Researcher: What surface does this nanobody cover on its target, a putative quinol monooxygenase from Pedobacter?

Target: MTFVIVGFVNTLTFAQSVQMVRIAKLEIYPEHLAQYKKLLEEEITSSIKKEPGVLTLYAVAEKDRPNFITIFETYLDEQAYQKHLKSPHFIKYKTSTEKMVKNLELIPCLPISLGAKQKH

Starting nanobody: QVQLVETGGGSVQAGDSLTLSCAASERISSDYVLGWYRQVPGKEREPVAALLASDDSTNYADSVEGRFTISRDNAKNTMYLRMSSLKPEDTAVYYCAAFHLFKVGPGSLYWGQGTQVTVSS

Here is the predicted structure of the unmutated complex.
């Protein structure tokens, strides 16, 4: 009785709260870096503004190798991620930057803890 | 190497319908997004409609939502853009495209040659 109820509640809670997390690692051709960063900023700004299911898009460049970029991505769920992939702003970014990207690695992740301060 | 060939463009009157076809020379894998784009001279090429090859789910630009429908027939390696309630603002060269979600470099992006659509008022 008690264990069965706890089991169902835990299963439902787990299914409702799992975010989708990915890391993208990109190497950008140096001659395209300035334009690539502009296009990436436009895509991130549009995604965060227009898509409630796109929760985090944190893009950083390595200080000593600024053409090596890492993007930490979180989405509400798999459905939100699939909707993002076919959004006009993502497609514009992807097709506009195709010749600027030398290497791309996409790493699906399991969240351990997703902490952030909201202020400042 | 995939080739994409658009057909079905032409001149029509405002309010008319037109269906564009895009034949692929071989099957497109589920790792691609299929799409239609358009370009007016002097402006950037803009996305119009997209179809996710893994599950056929779709997305549309705001300017064509409710008027245009993207679909495909996997047996024929062909995708379609059904355009209804056409407006002069829809006048453009229409391109089909396929881009790979997870790769860059050779084979990650294919474009057709384009087909003209002209809508007179």
């Amino acid at each position: 009785m008690t264990f069965v109820i706890v089991g169902f509640v835990n299963t439902l809670t787990f299914a409702q709260s799992v975010q989708m997390v990915r890391i993208a690692k990109l190497e950008i051709y140096p001659e395209h870096l300035a334009q690539y960063k502009k296009l990436l900023e436009e895509e991130i700004t549009s995604s965060i503004k227009k898509e409630p299911g796109v929760l985090t898009l944190y893009a950083v460049a390595e200080k000593d190798r600024p053409n090596f970029i890492t993007i930490f991505e979180t989405y509400l769920d798999e459905q939100a991620y699939q909707k993002h992939l076919k959004s006009p702003h993502f497609i514009k970014y992807k097709t506009s930057t195709e010749k600027m990207v030398k290497n791309l690695e996409l790493i699906p992740c399991l969240p351990i803890s997703l902490g952030a301060k909201q202020k400042h | 190497q995939v080739q994409l060939v658009e057909t079905g463009g032409g001149s029509v009157q405002a309010g008319d319908s037109l269906t564009l076809s895009c034949a692929a020379s071989e099957r497109i894998s589920s790792d691609y997004v299929l799409g239609w784009y358009r370009q007016v001279p002097g402006k950037e090429r803009e996305p119009v409609a997209a179809l996710l090859a893994s599950d056929d789910s779709t997305n549309y630009a705001d300017s064509v939502e409710g008027r245009f429908t993207i679909s495909r027939d996997n047996a024929k390696n062909t995708m379609y853009l059904r355009m209804s309630s056409l407006k002069p603002e829809d006048t453009a060269v229409y391109y089909c495209a396929a881009f790979h979600l997870f790769k860059v470099g050779p084979g990650s992006l294919y474009w057709g040659q384009g087909t003209q659509v002209t809508v007179s008022s």

Modeller: It covers a helical stretch and the strand that follows, mostly through CDR3. Every structure and binding effect here is a computed prediction. Numbering runs sequentially along each chain, with no antibody scheme.

Researcher: Is the binder substitution G107D a gain or a loss?

Modeller: Seemingly neither, by the prediction. Neither glycine nor aspartate at this CDR3 position keeps contact with the target.

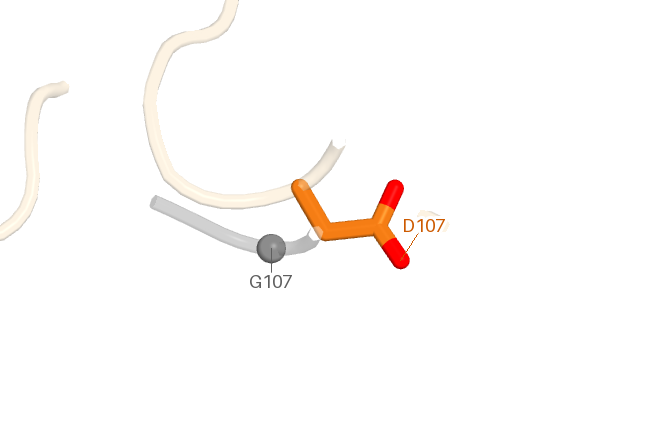
G107D has no target residue near enough to draw; close-ups show old side chains gray, new ones orange and target residues blue. These views use one predicted model apiece and draw its polar contacts as dashes; the text goes by what most predictions agree on, which may be fewer bonds.

Researcher: With L101F in CDR3, does the binder hold on any differently?

Modeller: Not really, as modelled. Leucine grazes target L85, K94 and L106. Phenylalanine rests against L85 and F90 and makes a backbone hydrogen bond to K94, yet the closer fit brings no evident advantage.

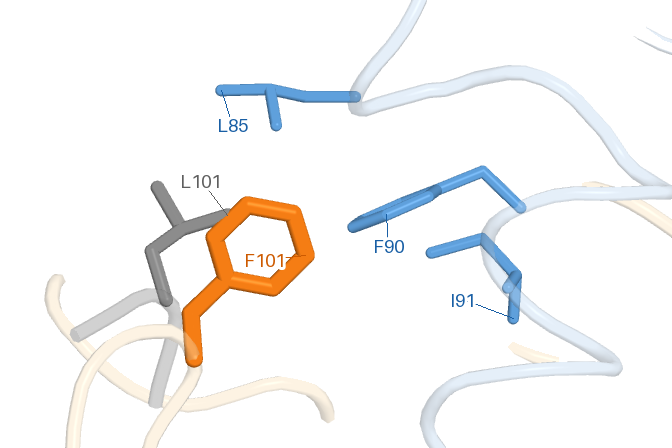
L101F with target L85, F90 and I91.

Researcher: What's the verdict on N59T in CDR2?

Modeller: No real change is predicted. A hydrogen bond to the backbone of target K86 gives way to packing against that residue by threonine and binder S57, apparently an even trade.

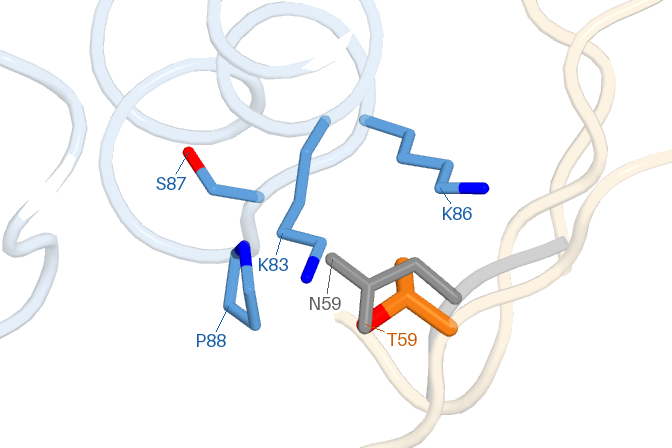
N59T with target K83, K86, S87 and P88.

Researcher: Is L109K in CDR3 likely to be harmful?

Modeller: Yes, binding is predicted to weaken. Leucine lies against target E98, and although lysine might pair with that acid, the mutant finds no reliable placement. A positive charge may be unwelcome so near target K94 and K99.

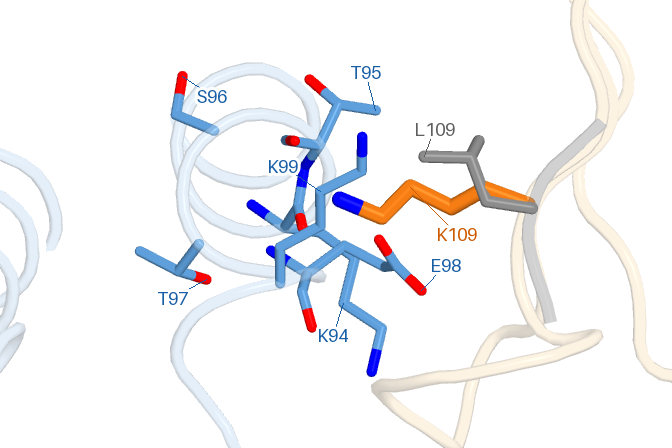
L109K laid onto the earlier pose, with target K94 through K99.

Researcher: Is F99M in CDR3 an upgrade or a downgrade?

Modeller: A predicted upgrade. Methionine keeps phenylalanine's contacts with target K94 and T95 and adds I91, perhaps because a flexible chain fits the helix more easily than a ring. This mutant becomes the running best.

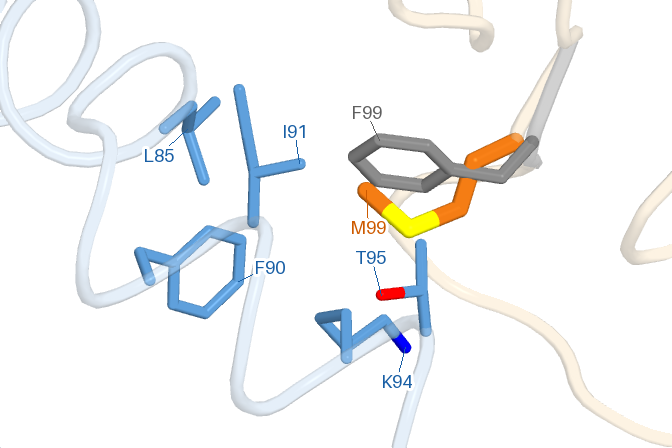
F99M with target L85, F90, I91, K94 and T95.

Researcher: On that background, is L109P a gain or a loss?

Modeller: A wash, as computed, so leucine stays. It lies against target T95 and E98, whereas proline only brushes E98, and binder V104 loses target N103. Binder P47 and W111 pick up T95 and E98 respectively, which may compensate.

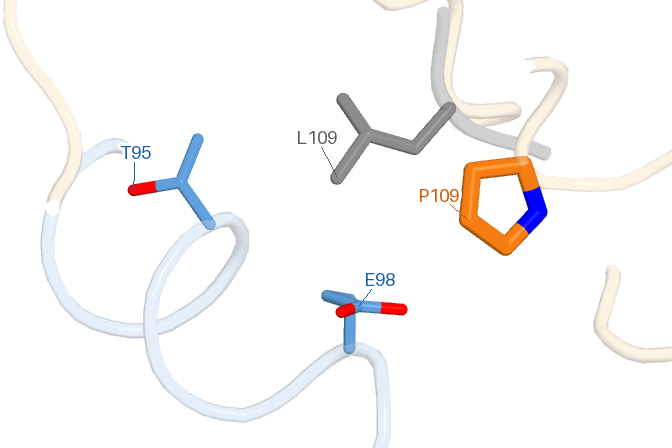
L109P with target T95 and E98.

Researcher: Does M99G alter the binder's hold?

Modeller: Yes, the predicted hold is far weaker, with no dependable arrangement of the complex. Glycine removes the side chain that meets target I91, K94 and T95, and may also loosen CDR3.

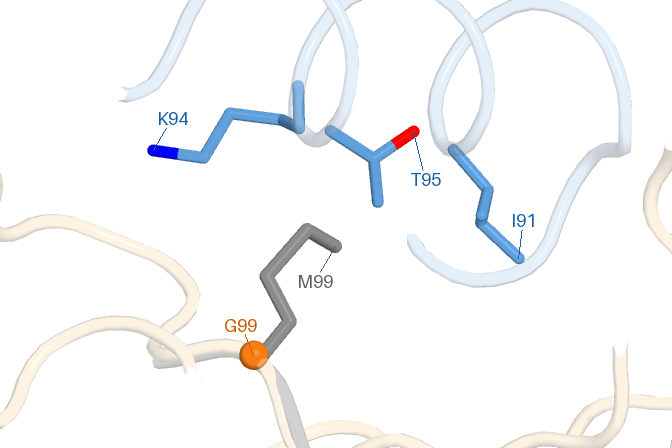
M99G laid onto the earlier pose, with target I91, K94 and T95.

Researcher: What's the verdict on G105L in CDR3?

Modeller: Unfavorable, with weaker binding expected. Glycine skims target E98, while leucine makes no lasting contact. Binder E44 and R45 gain target K99, and P47 gains T95, but binder F102 and V104 lose the strand residues L106 and N103. The loop's shape may depend on glycine.

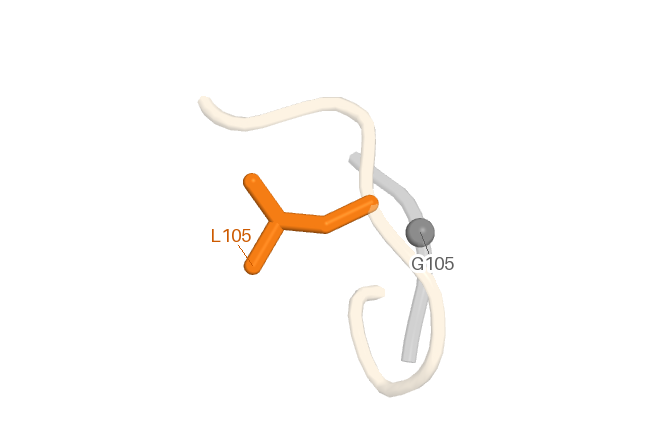
G105L, with the old binder laid onto the new pose and no target residue near enough to draw.

Researcher: Is K103N, also in CDR3, likely to hurt?

Modeller: No, it is predicted to be neutral. Lysine's faint contacts with target K94 and L104 disappear. Binder R45 gains a salt bridge to target E98 and W111 settles against it, without net benefit.

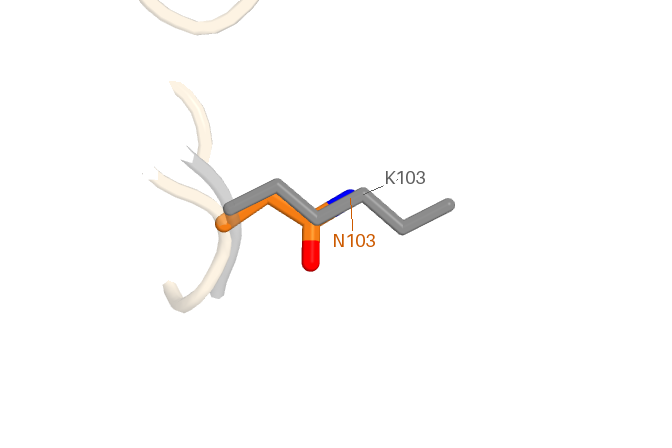
K103N, with the old binder laid onto the new pose and no target residue near enough to draw.

Researcher: Is T58M in CDR2 an upgrade or a downgrade?

Modeller: A sideways move in the prediction. Threonine hardly reaches target K86 and methionine engages nothing consistently, so little seems at stake.

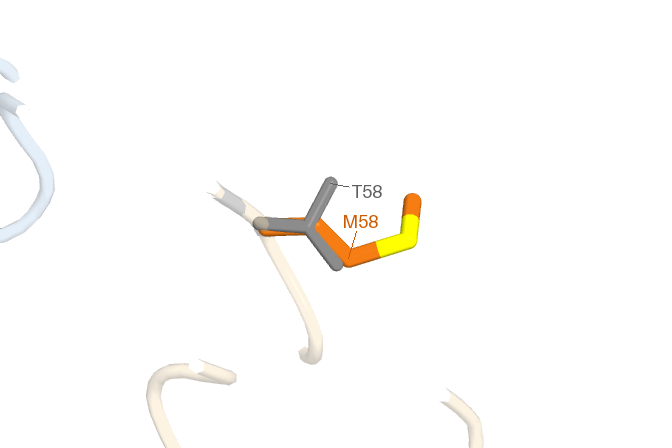
T58M, with the old binder laid onto the new pose and no target residue near enough to draw.

Researcher: Are D55N in CDR2 and L109A together a gain or a loss?

Modeller: A predicted loss. Asparagine grazes target K86, where aspartate had no regular partner, and alanine gives up leucine's contacts with T95 and E98. That lost packing is a plausible cause, but neither substitution is tested alone.

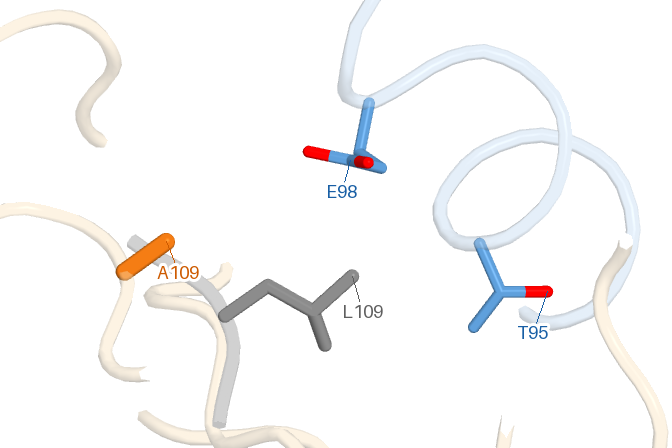
L109A with target T95 and E98.

Researcher: Does S54R in CDR2 change the hold?

Modeller: Yes, the modelled hold is far stronger. Serine has no stable partner, but the long, positive arginine reaches target E78 and forms a salt bridge. Binder P47, A50 and L52 also gain contacts with target I91, K86 and L85 respectively, suggesting that the bridge helps seat this whole face. This is now the running best.

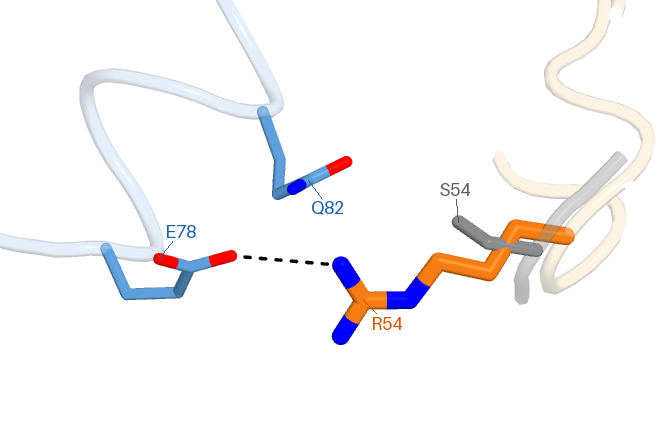
S54R with target E78 and Q82.

Researcher: What's the verdict on L109K with that arginine present?

Modeller: Much weaker binding is predicted. Leucine's contacts with target T95 and E98 give way to a complex with no trustworthy placement. Since proline was tolerated earlier, the trouble may be lysine's charge as much as lost packing.

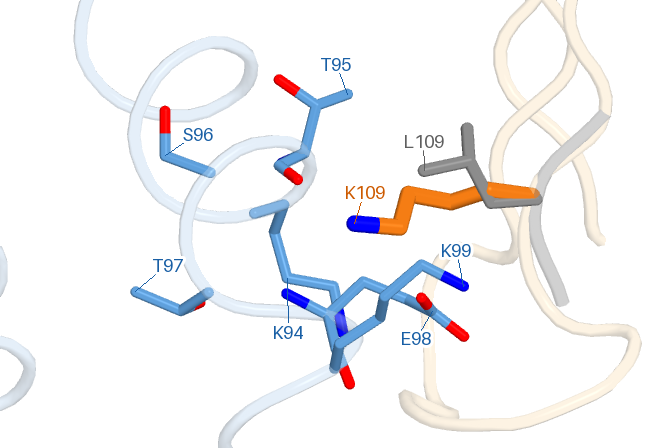
L109K laid onto the earlier pose, with target K94 through K99.

Researcher: Is L52H in CDR2 likely to be harmful?

Modeller: Yes, severely so in the prediction. Leucine nestles against target Q82, L85 and K86, while histidine keeps only K86. Binder N59 gains a hydrogen bond to the K86 backbone, but E44 loses its salt bridge to target K92, and P47 loses I91 and K92. A polar ring seems a poor match for this greasy spot.

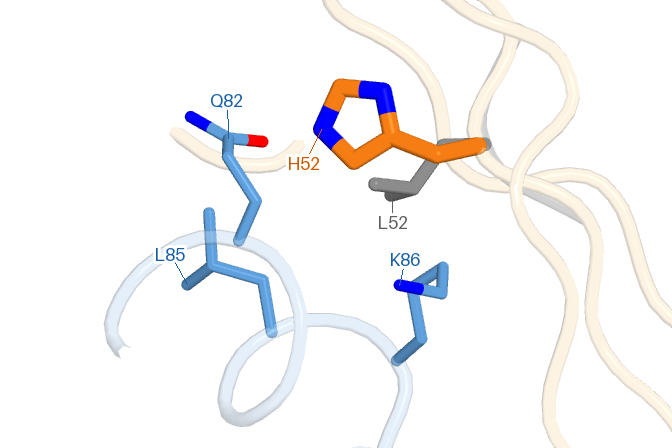
L52H with target Q82, L85 and K86.

Researcher: Is T58A with M99N an upgrade or a downgrade?

Modeller: An upgrade, as computed. Alanine, like threonine, only skims target K86. Asparagine gives up methionine's packing with I91 and K94, keeps T95 and hydrogen-bonds to E98. Binder A50 takes up target I91, and H100 gains a backbone hydrogen bond to K94. The new polar contacts may explain it, though neither substitution can be credited alone. Both enter the running best.

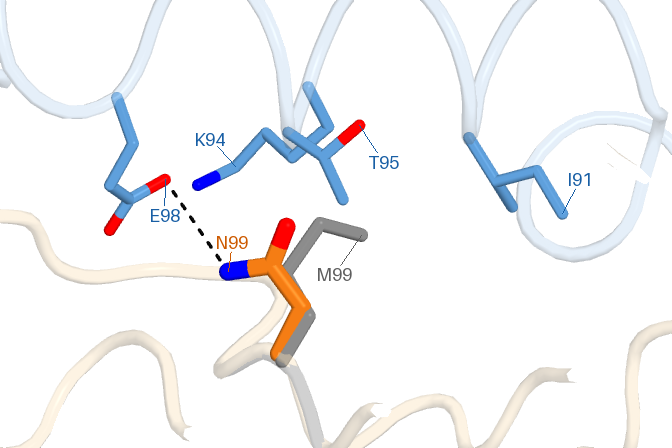
M99N with target I91, K94, T95 and E98.

Researcher: Is L52A a gain or a loss?

Modeller: A large predicted loss. Alanine loses target Q82 and L85 and scarcely reaches K86. Taken with histidine, this suggests the position needs both length and nonpolar character.

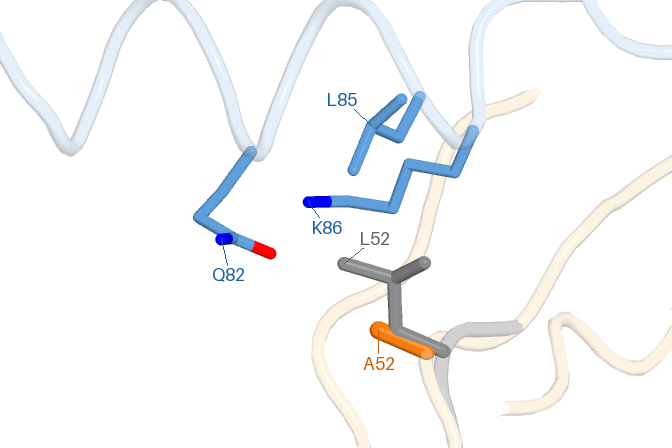
L52A with target Q82, L85 and K86.

Researcher: With L101D, does the binder hold on differently?

Modeller: Yes, it is predicted to lose much of its hold, and no convincing complex emerges. Leucine rests on target L85 and phenylalanine was tolerated earlier, so burying a charge against this nonpolar patch is the likely problem.

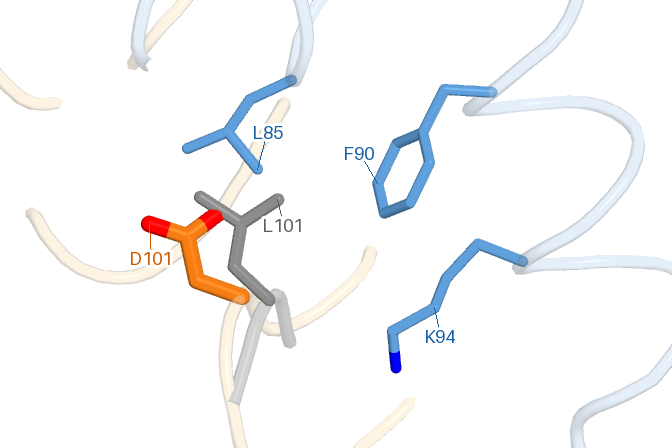
L101D laid onto the earlier pose, with target L85, F90 and K94.

Researcher: Which design is best overall?

Modeller: The one with S54R, T58A and F99N, the last reached by way of methionine. It has a confidently modelled interface and is predicted to bind far better than the start.

Final nanobody: QVQLVETGGGSVQAGDSLTLSCAASERISSDYVLGWYRQVPGKEREPVAALLARDDSANYADSVEGRFTISRDNAKNTMYLRMSSLKPEDTAVYYCAANHLFKVGPGSLYWGQGTQVTVSS

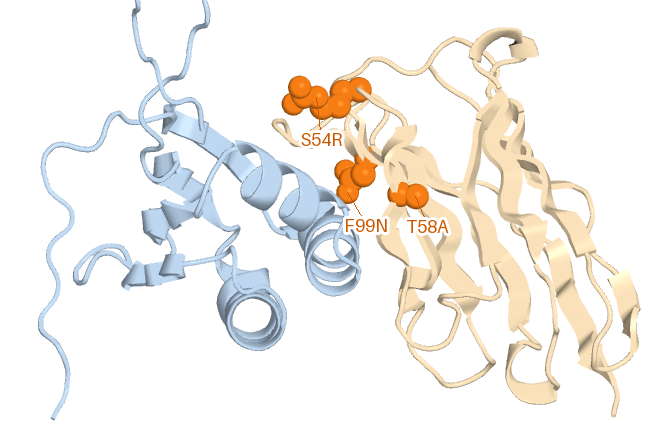
The final complex, target pale blue and binder pale orange, with side chains that differ from the start as orange spheres.

Researcher: What does this target want from a binder?

Modeller: The predictions favor nonpolar cover for its helical face, with polar partners around it. That means arginine at binder position 54 for target E78, and leucine at 52 and leucine or phenylalanine at 101 for target L85. Position 99 needs a side chain that reaches target T95: methionine serves, as does asparagine alongside A58, adding a hydrogen bond to E98. Position 109 suits leucine and tolerates proline.

Other modelled contacts are not probed by substitution: binder F102 and V104 lie along the target strand, while framework Y37 and P47 cover target I91, and E44 and E46 pair with K92.

The predictions argue against histidine or alanine at binder 52, glycine at 99, aspartate at 101, leucine at 105 and lysine at 109.